User: The target is a phage integrase N-terminal SAM-like domain-containing protein.

Target sequence: MNFKTWLKNEGKREQTIQVYVRSVRQFMEWLQISHERNWNPDEISAKVIHEWIHHMQTIEKVAKPTINKRIASLKVYWSYLIEQCISQPKNGSFQS

Starting minibinder: MSRREKARLILYTLLDLIKQGKIPSNFEDEREARRIAREELFRRYPNIEISSMEFYILWNAVVDFIIDLGGPAEVSEAEVEEFLARL

Predicted starting complex, target first:
């Protein structure tokens, strides 16, 4: 089950689903551009998240409420990954 | 050309493309929508000085604005001016 369908099944409104899906895609696109490597959800760290926040603050100049919304979207995405058993955390990956 | 002026051009180009049916209003395939909008932006403004990275950043801001309002039909001139003032 993909993330968008999972969000619909969780009863999220269409506007909320758009925000979550877009925010996750923006992160993945930034990660590919900034780190020039294949990425794996299990390998995403707090350091990487802080680098994305810094990029949004300094390069994109995004307002703090929007940054917070994007970060919240990543937390929801991590919940989806855990539920799908795509990333059974042996080491306990956690986003903030 | 200021960042605000570029964002204005991107926004109204995008709104026109949605009105014409060339870009779906729900942004179902956003990468394709971005490609179409970039091509149209350069067709309308062949001398615009905008890098691919600047276009990508402003595109995301413009689409966020439309979605946060609840869709392209909710966009008004007053809301556009408020959005641009915060860039």
């Amino acid at each position: 089950m993909n993330f968008k369908t999972w969000l619909k099944n969780e009863g999220k409104r269409e506007q909320t689903i758009q925000v979550y899906v877009r925010s996750v895609r923006q992160f993945m696109e930034w990660l590919q551009i900034s780190h020039e490597r294949n990425w794996n959800p299990d390998e995403i760290s707090a350091k990487v998240i802080h680098e994305w926040i810094h990029h949004m603050q300094t390069i994109e100049k995004v307002a703090k409420p929007t940054i917070n919304k994007r970060i919240a979207s990543l937390k929801v995405y991590w919940s989806y990954l855990i539920e799908q058993c795509i990333s059974q955390p042996k080491n306990g990956s956690f986003q903030s | 050309m200021s960042r605000r002026e570029k964002a204005r051009l991107i926004l109204y180009t995008l709104l026109d493309l949605i009105k014409q049916g060339k870009i779906p209003s729900n942004f179902e395939d956003e990468r394709e929508a971005r490609r179409i909008a970039r091509e149209e932006l350069f067709r309308r403004y062949p001398n615009i000085e905008i890098s691919s990275m600047e276009f990508y950043i402003l595109w995301n801001a413009v689409v966020d604005f439309i979605i946060d309002l609840g869709g392209p039909a909710e966009v008004s001139e007053a809301e556009v001016e408020e959005f641009l003032a915060r860039l």

All structures and binding outcomes here are computed predictions, not measurements.

The binder's loop residue G70 grazes target Q15. Does G to Q at position 70 tend to improve or spoil binding?

Model: It tends to spoil predicted binding, so the start remains the working design. The variant has no reliable pose; the loop may need glycine's small size or flexibility.

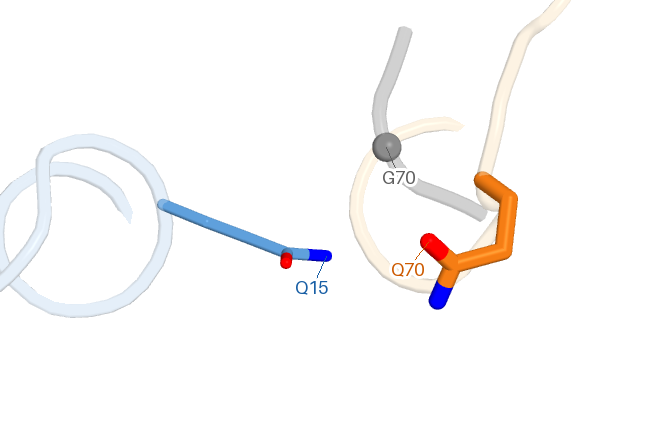
G to Q at position 70, with the old residue gray, the new one orange and target Q15 blue. Each close-up shows one of several predicted models, with close polar atoms joined by dashes; the text goes by what most predictions agree on, which may be fewer bonds.

User: The next design combines F to L at position 27, M to Q at position 53 and I to V at position 67. Of these, only I67 makes steady contact, against target Q18 and through its backbone to Q15. Is this the better binder?

Model: Yes, predicted better, and it becomes the working design. V67 keeps both contacts, Q53 brushes target I59, and L27 has no steady partner. No single mutation can take the credit.

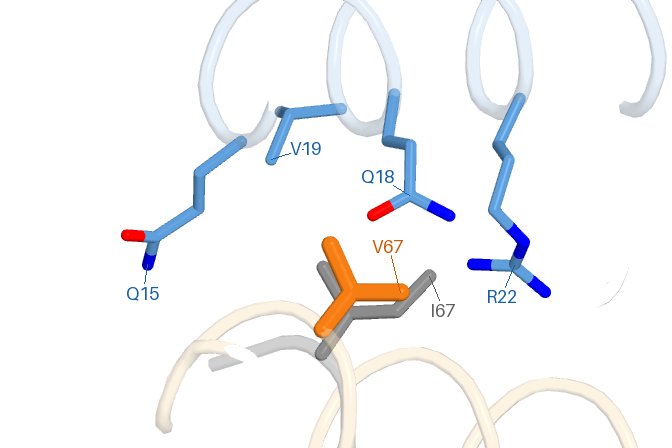
I to V at position 67, with target Q15, Q18, V19 and R22.

User: On this background, does G to Q at position 70, beside target Q15, loosen the binder's hold?

Model: Yes, the predicted hold is greatly reduced, so G70 stays. No dependable pose emerges to show why.

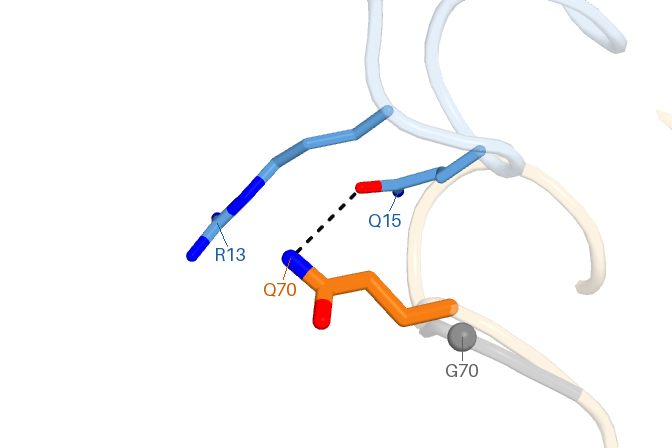
G to Q at position 70, with target R13 and Q15.

User: The binder's loop residue L27 lacks a steady contact. After L to W at position 27, does the binder attach better?

Model: Yes, it is expected to attach better, and W27 is carried forward. It rests against target Q18, suggesting that the larger ring reaches surface that leucine cannot.

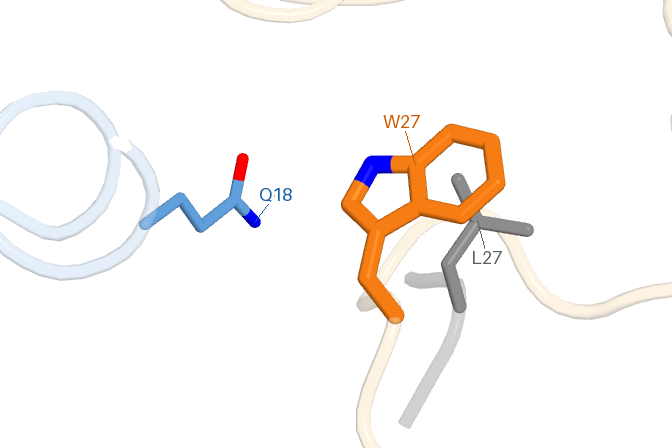
L to W at position 27, with target Q18.

User: Binder R3, in helix 1, hydrogen-bonds to target E60's backbone and leans on K61, while binder loop residue E28 pairs with target K4. Do R to M at position 3 and E to Q at position 28 make a weaker binder?

Model: Yes, far weaker by prediction, and both are dropped. The binder cannot be placed reliably. Losing either charge could be responsible.

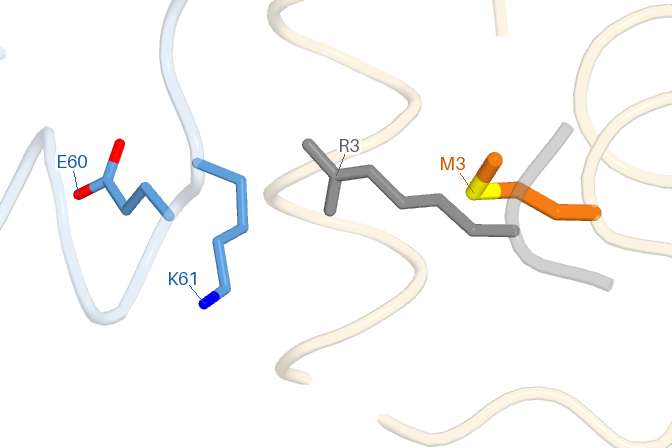
R to M at position 3, with target E60 and K61.

User: Does R to M at position 3 improve or spoil binding alongside Q to L at position 53, where the helix 3 glutamine skims target I59?

Model: The pair badly spoils predicted binding and is discarded. The pose is again uncertain. Suspicion falls on the shared loss of binder R3, though neither design isolates it.

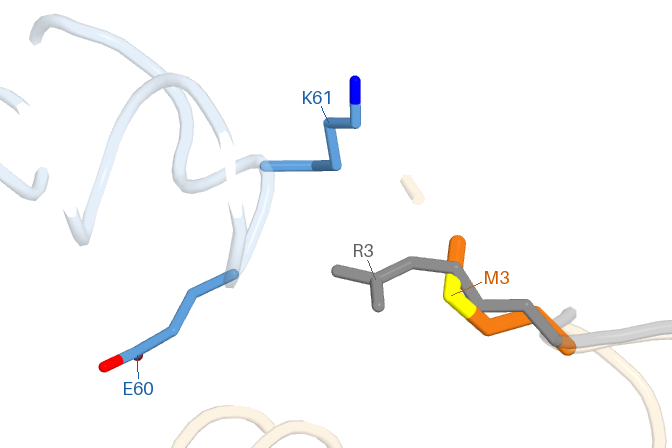
R to M at position 3, with target E60 and K61.

User: Binder G70 still grazes target Q15. With the tryptophan in place, does G to Q at position 70 give the better binder?

Model: No, predicted far worse, with no trustworthy pose. Glycine stays, and the repeated losses suggest that this loop accommodates glutamine poorly.

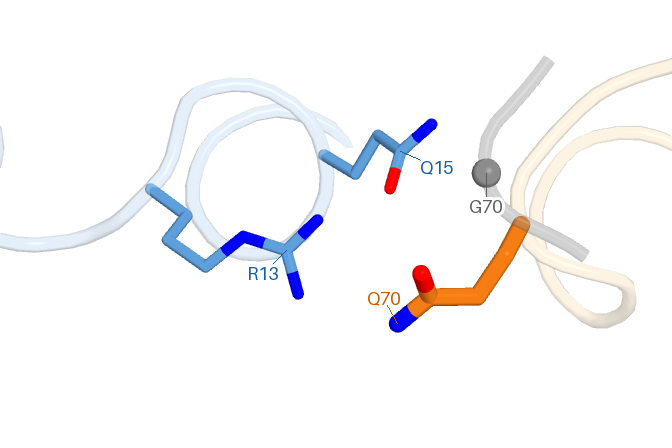
G to Q at position 70, with target R13 and Q15.

User: Binder A61, in helix 3, has no steady partner. Does A to L at position 61 reduce the hold?

Model: No, the modelled hold becomes firmer, and L61 joins the working design. It lightly contacts target V62 and R70, perhaps filling space that alanine leaves empty.

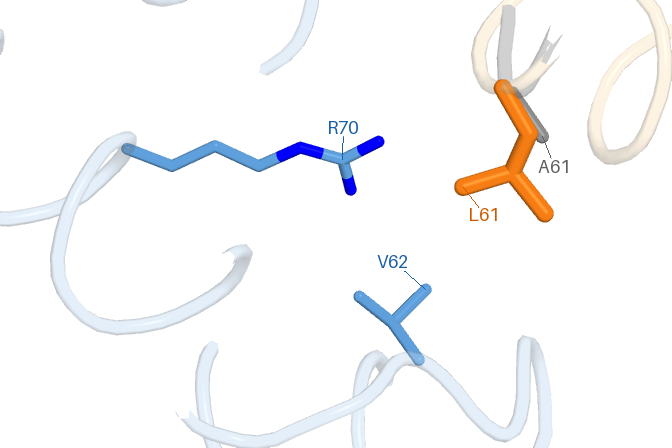
A to L at position 61, with target V62 and R70.

User: Binder R31, in helix 2, makes no lasting contact, while Y56, in helix 3, lies against target E29 and hydrogen-bonds to it. After R to K at position 31 and Y to L at position 56, is attachment better?

Model: Yes, predicted attachment is better, and both are kept. Each new residue only brushes target E29, and binder N60 loses a hydrogen bond to target R22. These contacts do not explain the gain.

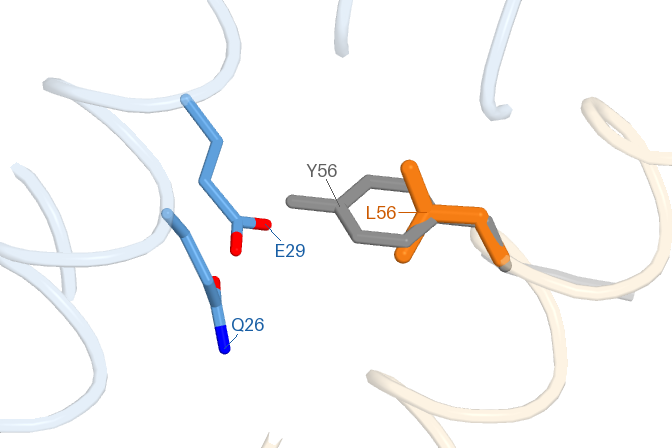
Y to L at position 56, with target Q26 and E29.

User: Binder E30, in helix 2, forms salt bridges with target R22 and R25. Does E to Q at position 30 weaken binding?

Model: Yes, computed binding is much weaker, so E30 stays. No convincing pose remains. Glutamine is similar in size but neutral, which points to the charge as important.

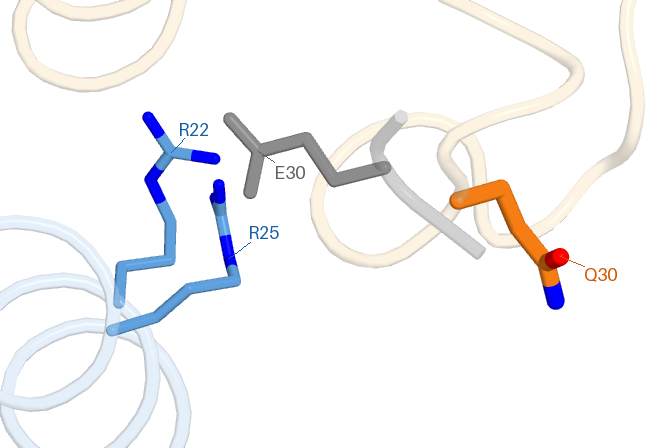
E to Q at position 30, with target R22 and R25.

User: Does E to L at position 30, facing those same arginines, improve or spoil binding?

Model: It severely spoils predicted binding and is rejected. The placement is uncertain, but a hydrophobic side chain seems no substitute for an acid beside two positive charges.

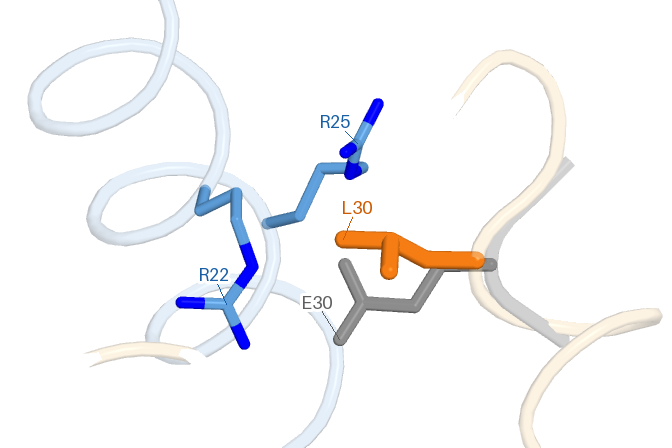
E to L at position 30, laid onto the earlier design's pose, with target R22 and R25.

User: Binder L61 now sits against target V62. Does L to Y at position 61 give the better binder?

Model: No, predicted far worse, so leucine stays. Tyrosine keeps that contact and even adds a hydrogen bond to target K61's backbone, so the contacts do not explain the loss. The ring may be too bulky for a site that suits leucine.

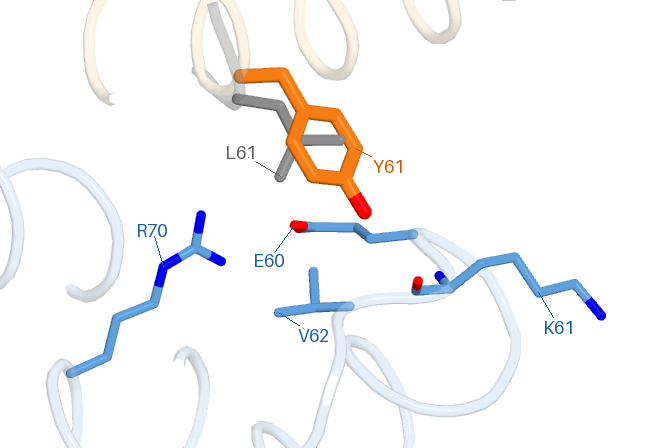
L to Y at position 61, with target E60, K61, V62 and R70.

User: Binder E28 forms a salt bridge with target K4. Does E to R at position 28 reduce the hold?

Model: Yes, the predicted hold falls sharply, and E28 is retained. R28 finds no steady partner, plausibly because the lysine repels it. Target R22 also loses its contact with binder W27 while gaining a hydrogen bond with binder N60.

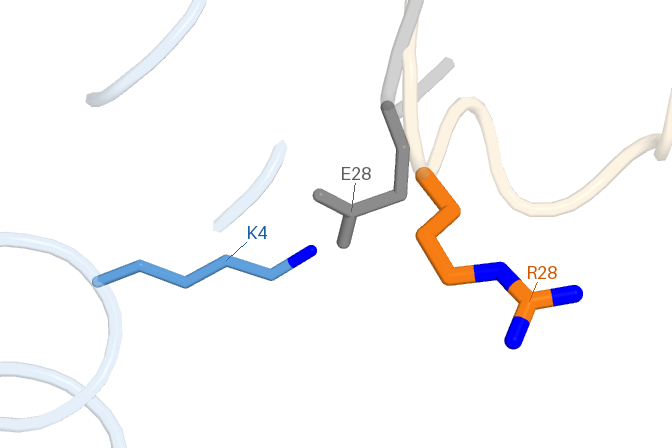
E to R at position 28, with target K4.

User: Binder R3 now hydrogen-bonds to the backbone of target E60 and K61. After R to A at position 3, does the binder attach better?

Model: No, it is expected to attach far less well, so R3 stays. Alanine has no steady contact, and target R22 again trades binder W27 for N60. The likely cost is the backbone bonds, which a methyl group cannot make.

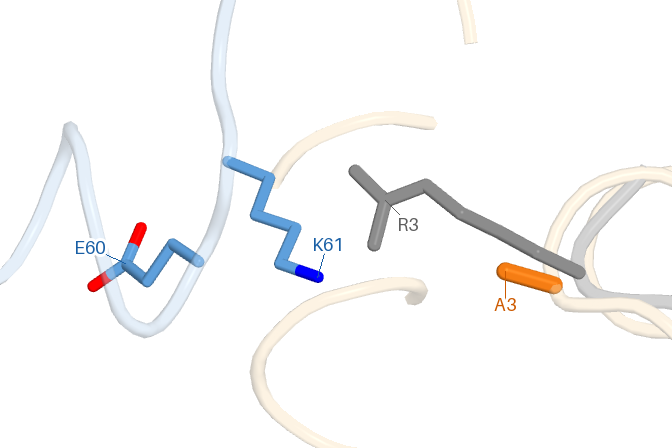
R to A at position 3, with target E60 and K61.

User: Binder N60, in helix 3, rests on target Q26. Does N to Q at position 60 make a weaker binder?

Model: Yes, a much weaker one in the prediction, so N60 remains. There is no reliable pose. Both residues are amides, so the extra length may be what fits poorly.

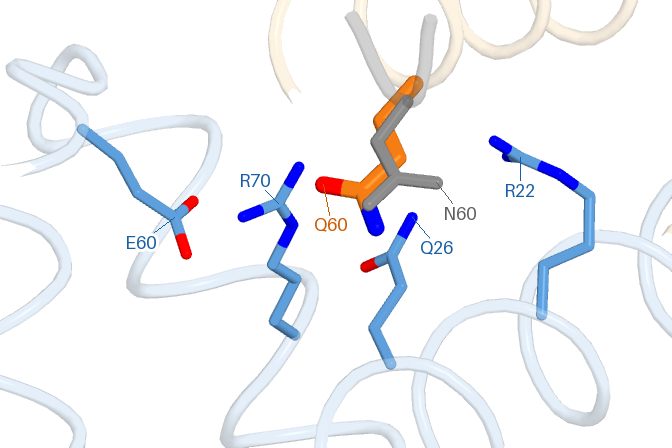
N to Q at position 60, with target R22, Q26, E60 and R70.

User: Binder L69, in helix 3, just reaches target Q15. Does L to I at position 69 improve or spoil binding?

Model: It seems to do neither in the prediction, and the working design keeps L69. Isoleucine makes no steady contact, suggesting that the light touch contributes little.

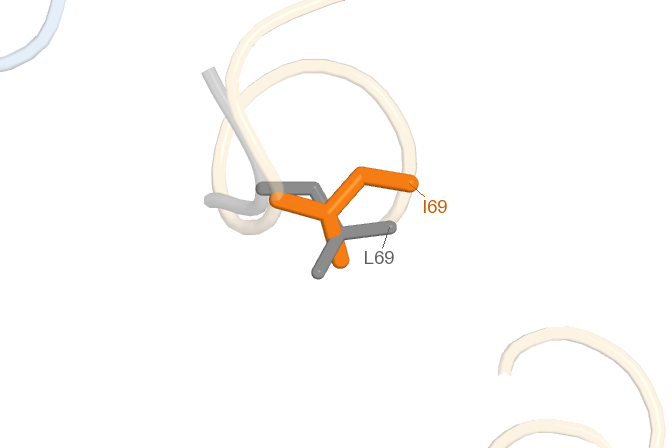
L to I at position 69, with no target residue close enough to draw.

User: Does R to M at position 3 alone, replacing the arginine bonded to target E60 and K61, give the better binder?

Model: No, predicted far worse, and R3 stays. Methionine has no lasting contact. It is long but lacks arginine's hydrogen-bond donors, so reach alone appears insufficient. This mutation could also account for the losses in both earlier pairs containing it.

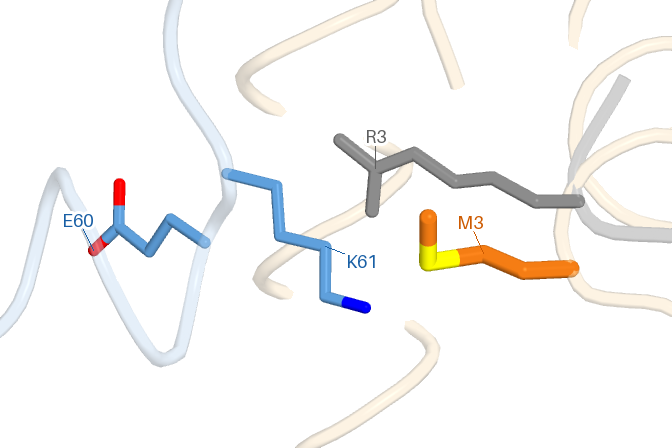
R to M at position 3, with target E60 and K61.

User: Binder D68, in helix 3, forms a salt bridge with target K69, and its backbone hydrogen-bonds to target Q15. Does D to L at position 68 reduce the hold?

Model: Yes, the modelled hold is greatly reduced, so D68 is kept. The variant has no dependable placement, possibly because leucine cannot pair with the lysine's charge.

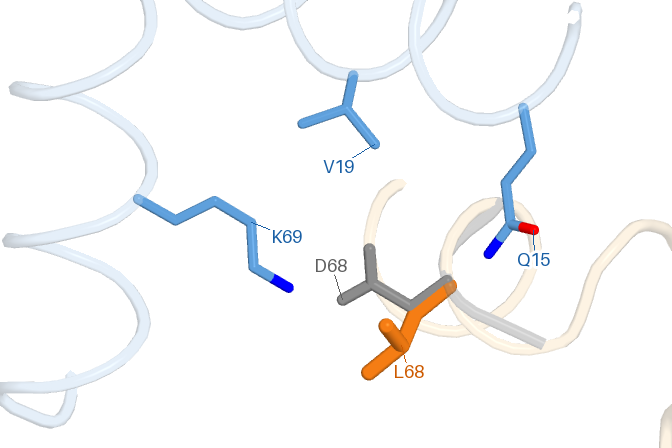
D to L at position 68, laid onto the earlier design's pose, with target Q15, V19 and K69.

User: Which design is best overall, and what does this target want from a binder?

Model: The best is the current working design: MSRREKARLILYTLLDLIKQGKIPSNWEDEKEARRIAREELFRRYPNIEISSQEFLILWNLVVDFIVDLGGPAEVSEAEVEEFLARL

It differs from the start by W27, K31, Q53, L56, L61 and V67, and is predicted to bind far better, with a confidently modelled interface.

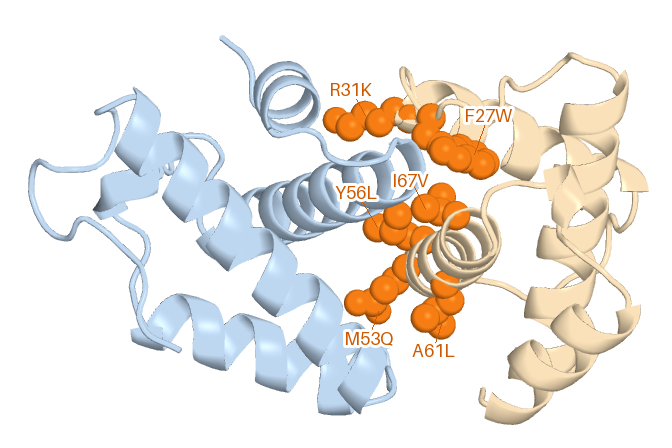
The final complex, with the target pale blue, the binder pale orange and side chains that differ from the start as orange spheres.

The predictions favor binder acids facing the target's positive residues: E28 for target K4, E30 for target R22 and R25, and D68 for target K69. They also favor arginine at binder position 3, donating hydrogen bonds to the backbone of target E60 and K61. Binder D64 pairs with target R22 and R70, and binder R34 with target E29, though neither is tested by mutation.

For packing, they favor tryptophan at position 27, which ends up against target R22, and a medium-sized leucine at 61 against target V62. Binder I57, V63 and V67 add nonpolar contacts along helix 3, while the short amide of N60 meets target Q26.

They argue against removing or reversing the charges at binder positions 3, 28, 30 and 68, and against glutamine at 60 or 70 and tyrosine at 61.